# Minibinder mutations against a Nibrella C40 family peptidase

Target, a C40 family peptidase from Nibrella: MSASVQAKPTTPHVTKFAHKYVSVRYVWGGSTPRGFDCSGFTKYCFQRFGIRLPRASWEQGKMGTPVKKEKARPGDLIFFRGKINKGSQIQHVGIITDVDRGRIRFIHSITNKGVRYDWLSVSYYQKRMLGIRRVLKV

Starting minibinder: MDLIERFQRNGGDPRLAHEVYRYARDLMRRKGLSALEAAQRGARRARRISKRLGDERAFNVALSILNHMADRLDDQ

This is the structural model for those sequences.
Amino acid sequence: MSASVQAKPTTPHVTKFAHKYVSVRYVWGGSTPRGFDCSGFTKYCFQRFGIRLPRASWEQGKMGTPVKKEKARPGDLIFFRGKINKGSQIQHVGIITDVDRGRIRFIHSITNKGVRYDWLSVSYYQKRMLGIRRVLKV
Amino acid sequence: MDLIERFQRNGGDPRLAHEVYRYARDLMRRKGLSALEAAQRGARRARRISKRLGDERAFNVALSILNHMADRLDDQ
């Protein structure tokens, strides 16, 4: 092995970083550890690793490459519609942290709970999932 | 930095969102609508205004706070 170029941190580094903010409160429009909304949280976490995400979840949903659910990996972004919209309009985003035998867990900032882990297998999220995006490239 | 500037920097123009949020909360308070019903009416108002403005981003920001309201204030 000759000289190595310093690569961007791996997928586990961004999820380890995100874990530090568990229980930070939800604030609509928030993008700092004083309070996050869903896409403010993802933007904050990824900017540390040189990935500049746009501010809004629906814009983040156009970043990177689409990933089939069966190919999901920790560090991928997962997207959902909201409670009041029935179409495919993105209104929520999280960071996949674990994939185990097809089970997907993600960390996100959500109303009333703040930054927490949730499972995609929960009916609420399963029925609202819109897609997965990979923005990290190692 | 004011709230409008802060939101514009971070996610688009929040003025429509604030307007329809207040409208939806007023419907809940004065007419007894559920958070879900009020948010749906707010979203229809936001759609009309955003179409007139040609501003889909403002609509999406408005929809974001209305979904937040519905989640936070739902009957449970």

All structures and outcomes here are computed predictions, not laboratory measurements.

## Round 1

Binder Ser64 hydrogen-bonds to target Trp28 and Gln91 and touches Trp58, while binder His18 has no steady target contact. What does H18E/S64A do?

Result: The predicted effect is positive, and this design becomes the parent. Ala64 loses the Trp28 bond but keeps the other contacts, and binder Asn67 and Arg72 gain hydrogen bonds to target Gln91 and Asn112, respectively. Alanine may seat helix 4 better, though Glu18, still off the interface, could also contribute.

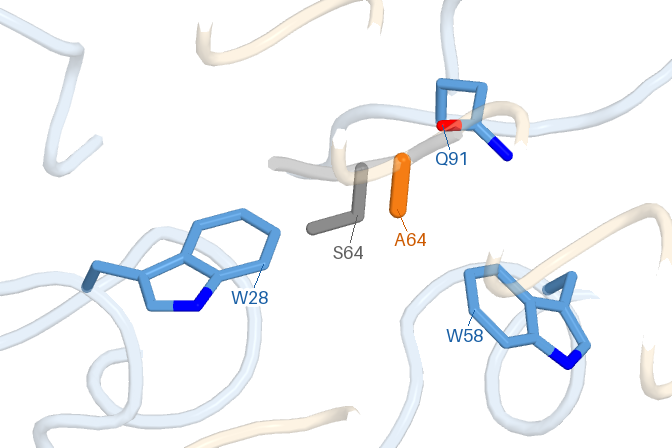
S64A near target Trp28, Trp58 and Gln91, with the old side chain gray, the new one orange and target residues blue. Each close-up shows one of several predicted models, with close polar atoms joined by dashes; only those that persist from model to model count as bonds in the text.

## Round 2

Binder Ile65, in helix 4, rests against target Trp28. How does I65M fare?

Result: It comes out behind in the prediction. Methionine only grazes Trp28, suggesting that its flexible chain fits the ring less snugly than branched isoleucine.

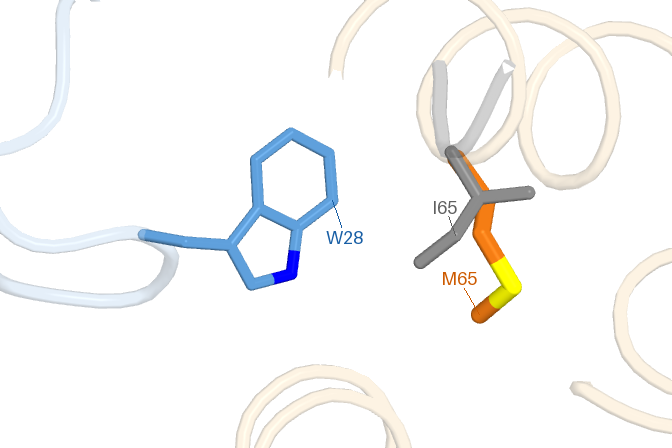
I65M beside target Trp28.

## Round 3

Target Lys83 touches binder Leu36 and forms a salt bridge with binder Asp74. What follows from L36V/D74M?

Result: The design is expected to be a weaker binder than the parent. The shorter Val36 loses steady contact, and Met74 touches Lys83 without pairing with its charge. Either loss could be responsible.

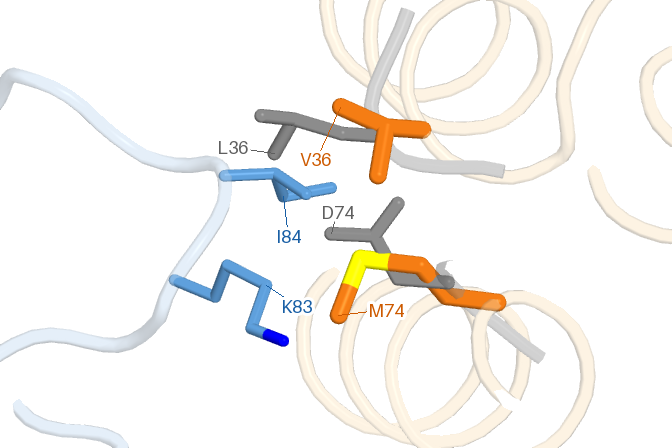
L36V/D74M with target Lys83 and Ile84.

## Round 4

In the parent, Gln8 and Asn10 of helix 1 lack steady target contacts, and Gln40 of helix 3 meets target Ile84. What is the effect of Q8R/N10E/Q40R?

Result: This design is more likely to bind, by the model, and becomes the parent. Glu10 forms a salt bridge with target Arg55, Arg40 stays against Ile84, and Arg8 finds no steady partner. Binder Leu3 and Arg6 also gain contacts with target Trp28, and Arg6 pairs with target Asp37. Complementary charges plausibly anchor helix 1, although no mutation is tested alone.

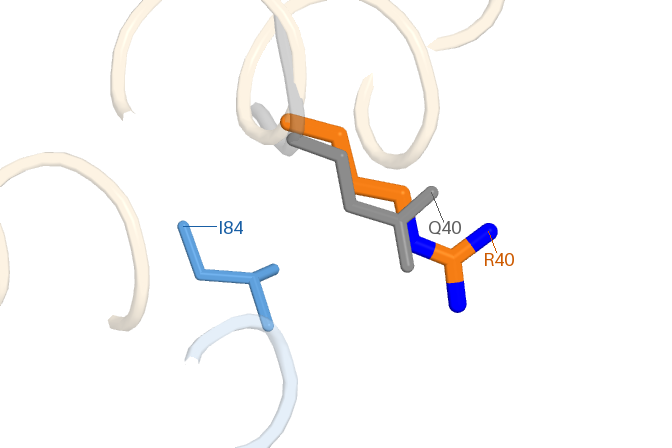
Q40R beside target Ile84.

## Round 5

Binder Leu3 lies against target Trp28 and makes a backbone hydrogen bond to it. How does L3E compare?

Result: The predicted effect is negative. Glu3 meets target Trp58 instead, binder Arg6 and Phe7 lose their packing with Trp28, and the bridge to target Asp37 breaks. A charge at this hydrophobic contact probably displaces helix 1.

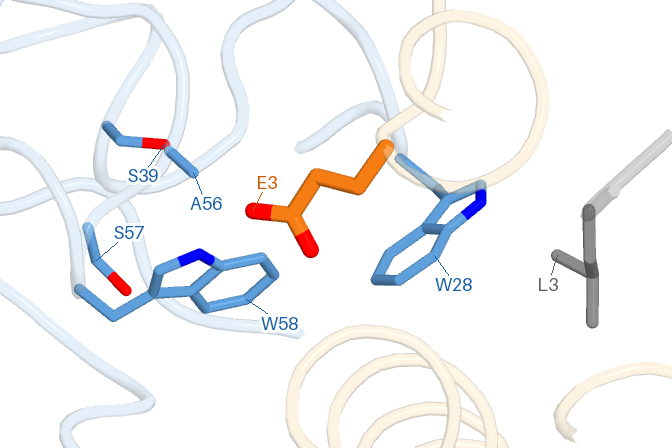
L3E near target Trp28, Ser39 and Trp58, with the old binder overlaid on the new pose.

## Round 6

Binder Glu10 pairs with target Arg55, whereas binder Arg25, in helix 2, has no steady target contact. What happens with E10Q/R25L?

Result: The model makes this variant less likely to bind. Neither new residue holds a target contact, and binder Leu3 and Arg6 lose interactions with target Trp28. The missing negative charge is the likely cause, but R25L cannot be excluded.

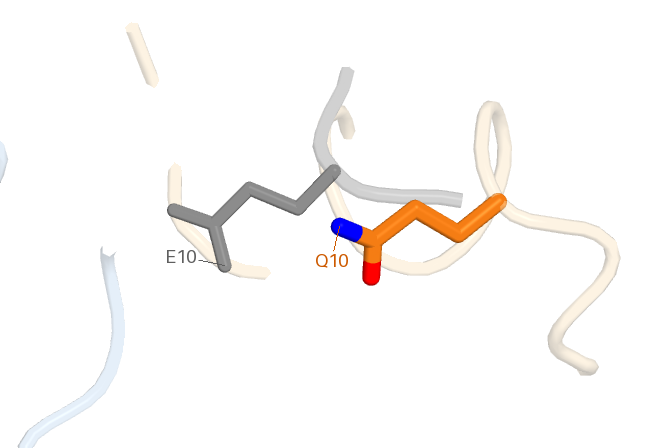
E10Q, with the old binder overlaid on the new pose and no target residue near enough to draw.

## Round 7

Binder Phe7 touches both Trp28 and Trp58 of the target. What does F7L change?

Result: A weaker binder is expected. Leu7 only brushes Trp28 and no longer meets Trp58. Spanning both tryptophans seems to take the broad aromatic ring.

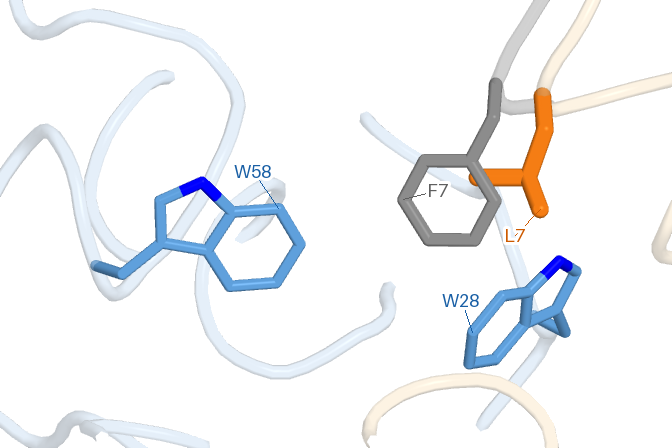
F7L with target Trp28 and Trp58.

## Round 8

Binder Arg6 contacts target Trp28, Gly29 and Asp37, close to the like-charged Arg55. Binder Ala43 grazes target Ile84, and binder Asn60 meets target Trp58 and Gln91. Where does R6F/A43K/N60S land?

Result: It comes out far behind in the prediction. Phe6 lies against Arg55 without arginine's salt bridge, and binder Phe7 loses both tryptophans. Lys43 hydrogen-bonds to the Ile84 backbone, and Ser60 bonds to target Gln89 in place of Gln91. Disruption of helix 1 may outweigh these new bonds.

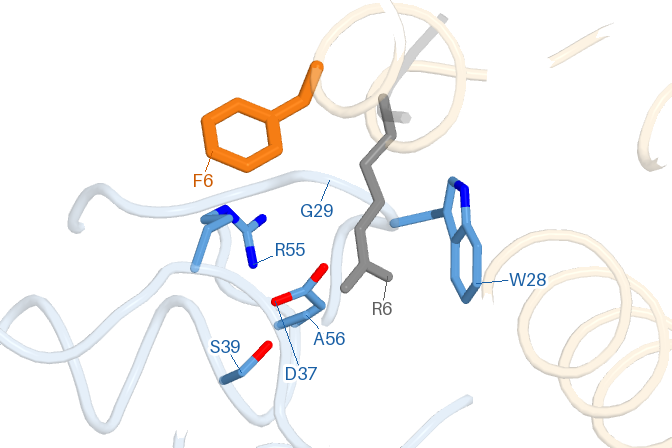
R6F among target Trp28, Gly29, Asp37 and Arg55.

## Round 9

Binder Asn60 contacts target Trp58 and Gln91, binder Arg72 contacts target Thr111 and Asn112, and binder Asp74 now only skims target Lys83. How does N60Y/R72Y/D74Q perform?

Result: The predicted effect is negative. Tyr60 keeps the old contacts and adds target Gln89, but Tyr72 and Gln74 have no steady partners. Lost contacts near the binder's C-terminus, along with rearranged ones in helix 1, may explain the decline.

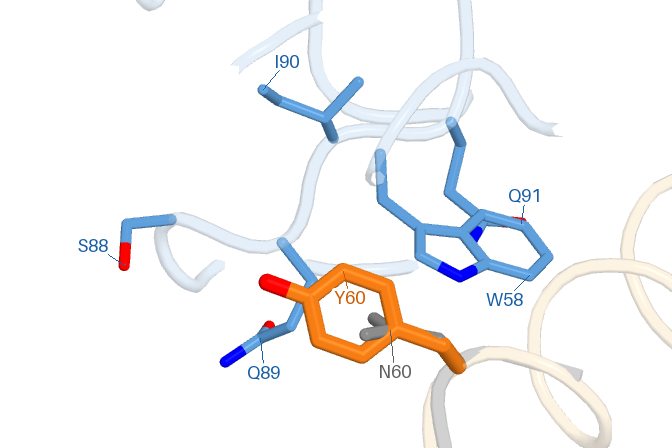
N60Y near target Trp58, Gln89 and Gln91.

## Round 10

Binder Val61, in helix 4, sits against target Trp58. What comes of V61I?

Result: The design is expected to be a stronger binder and becomes the parent. Ile61 has the same partner, so the contacts alone do not explain the gain. Its extra carbon may cover the tryptophan more fully.

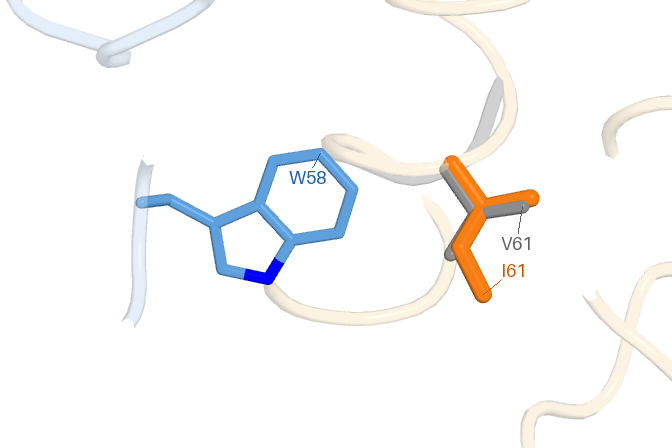
V61I beside target Trp58.

## Round 11

Binder Glu10 forms a salt bridge with target Arg55, and binder Asp74 lightly touches target Lys83. What does E10L/D74E do?

Result: By the model, the variant is far less likely to bind. Glu74 gains a bridge to Lys83, but Leu10 offers Arg55 only packing, and binder Arg6 loses its bridge to target Asp37. The helix 1 charge pairs appear to matter more than one from the terminal loop.

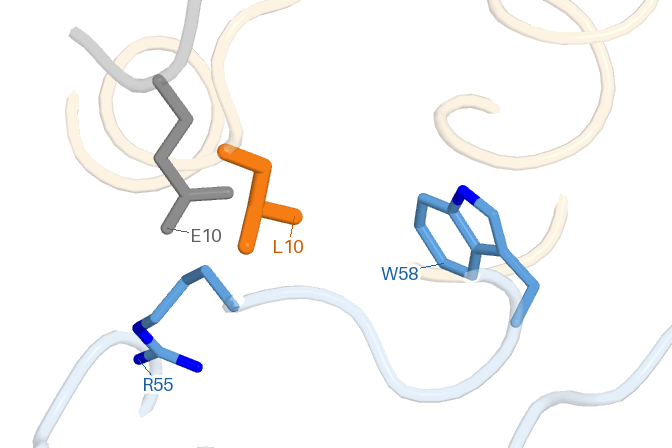
E10L with target Arg55 and Trp58.

## Round 12

Target Gln89 touches binder Phe59 and, faintly, Glu56, while binder Asn60 meets target Trp58 and Gln91. How does E56D/F59Y/N60D fare?

Result: The predicted effect is strongly negative. Asp56 loses contact, Tyr59 scarcely reaches Gln89, and Asp60 keeps Trp58 but loses the backbone hydrogen bond to Gln91. Binder Phe7 also leaves both tryptophans, suggesting a disturbance that spreads beyond helix 4.

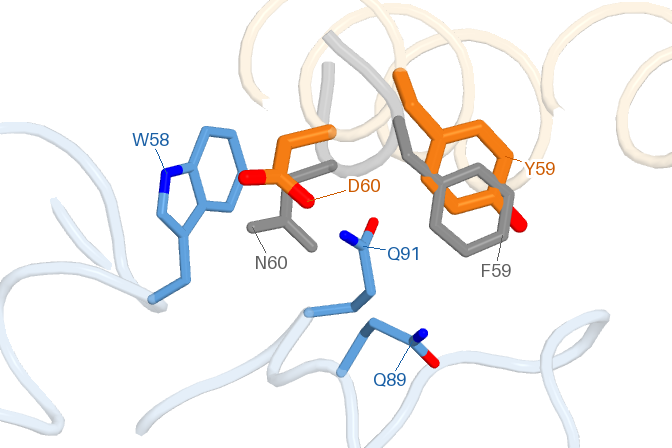
F59Y/N60D near target Trp58, Gln89 and Gln91.

## Round 13

Binder Leu3 engages target Trp28, binder Ala43 brushes target Ile84, and binder Ala64 contacts target Trp58 and Gln91. What happens with L3F/A43E/A64G?

Result: A much weaker binder is expected. Glu43 gains contact with Ile84, but Phe3 hardly meets Trp28 and Gly64 loses Trp58. Phenylalanine may fit poorly, and glycine removes a methyl group and may loosen the helix; their effects cannot be separated.

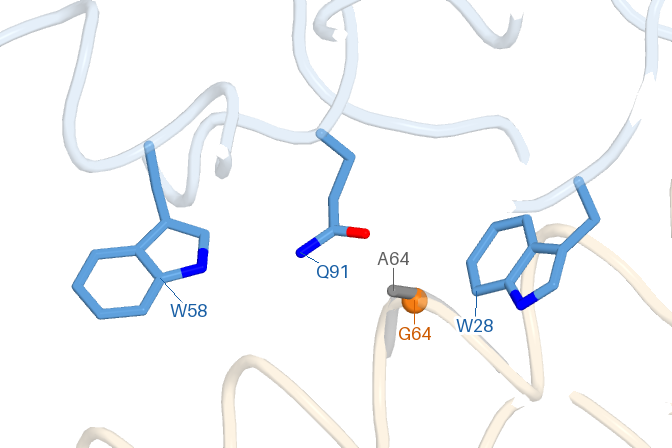
A64G with target Trp28, Trp58 and Gln91.

## Round 14

Binder Arg6 meets target Trp28, Gly29 and Asp37. Binder Phe59 and Leu63 share target Gln89, and Leu63 also touches target Asn85 and Gln91. How does R6Q/F59K/L63I compare?

Result: The prediction puts it far behind the parent. Gln6 touches only target Arg55, while Lys59 and Ile63 make glancing contacts. Helices 1 and 4 probably both lose grip.

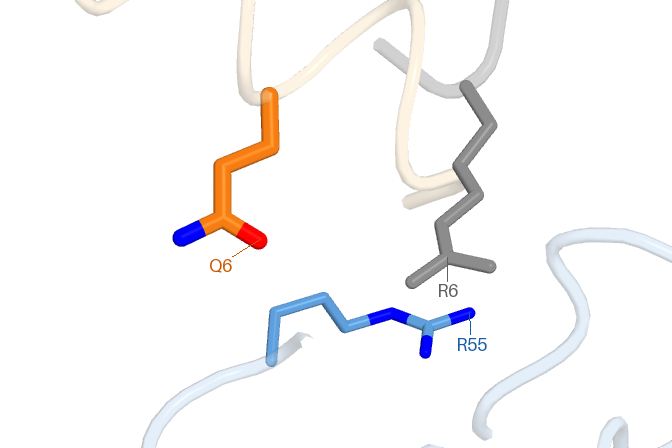
R6Q beside target Arg55, with the old binder overlaid on the new pose.

## Round 15

Binder Arg6 and Glu10 pair with target Asp37 and Arg55, respectively. What is the effect of R6V/E10A?

Result: Binding is far less likely, by the model. Val6 touches only target Gly29, and Ala10 skims target Glu59. Both salt bridges are gone, which supports the idea that they anchor helix 1.

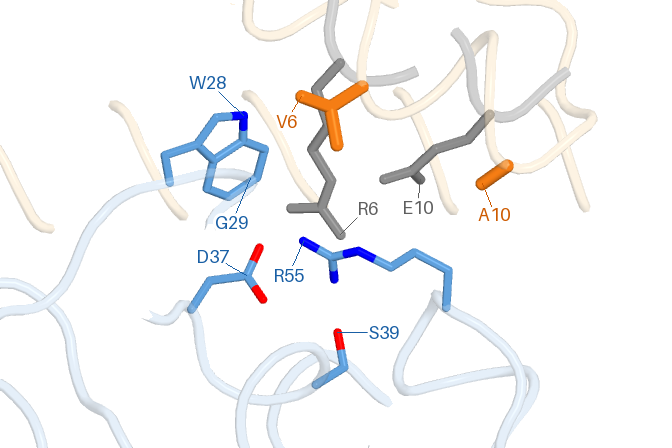
R6V/E10A among target Trp28, Gly29, Asp37 and Arg55.

## Round 16

Binder Asn67 lies against the target loop at Gly82 and Ile84, hydrogen-bonding to the Lys83 and Ile84 backbone and to Asn85 and Gln91. Binder His68 touches target Tyr26 and Trp28. What follows from N67Q/H68L?

Result: The predicted effect is large and negative. Gln67 retains only Gly82 and the Lys83 bond, and Leu68 loses Tyr26. Glutamine may be too long for this polar network, and the missing histidine ring may add to the cost.

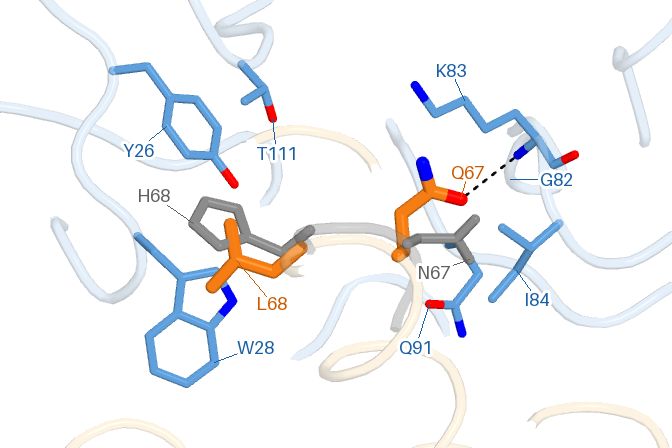
N67Q/H68L near target Tyr26, Trp28, Gly82, Lys83 and Ile84.

## Round 17

Binder Ile65 still rests against target Trp28. Where does I65Y land?

Result: It comes out far behind in the prediction. Tyr65 still touches Trp28, but binder Leu3 and Arg6 lose interactions with that residue, and binder Glu10 loses its bridge to target Arg55. The bulky ring may crowd helix 1.

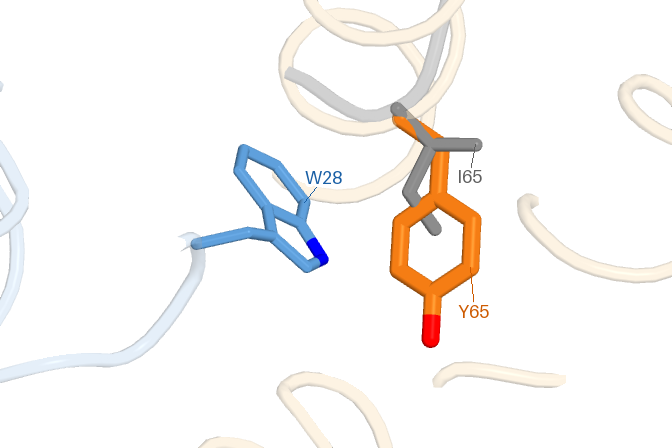
I65Y beside target Trp28.

## The final design

The best design comes from round 10, carries Q8R/N10E/H18E/Q40R/V61I/S64A, and is expected to be a much stronger binder than the start.

Final sequence: MDLIERFRREGGDPRLAEEVYRYARDLMRRKGLSALEAARRGARRARRISKRLGDERAFNIALAILNHMADRLDDQ

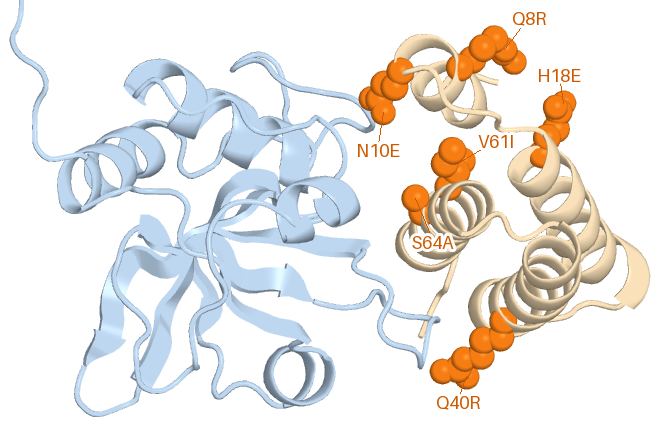
The final complex, with the target pale blue, the binder pale orange and side chains that differ from the start as orange spheres.

## What the predictions favor

The predictions favor closely fitted hydrophobic side chains around target Trp28 and Trp58: binder Leu3, aromatic Phe7, branched Ile61 and Ile65, and small Ala64. Beside these, they favor opposite charges, with binder Arg6 facing target Asp37 and binder Glu10 facing target Arg55. Along helix 4, binder Asn60 and Asn67 supply hydrogen bonds, while Phe59, Leu63 and His68 add packing, though these five are changed only in combination.

Designs fare worse in the model when they neutralize binder position 6 or 10, put a charge at 3, shrink the ring at 7 to leucine, or place a flexible or bulky residue at 65. New contacts from binder positions 43 and 74 do not make up for losses in this central patch.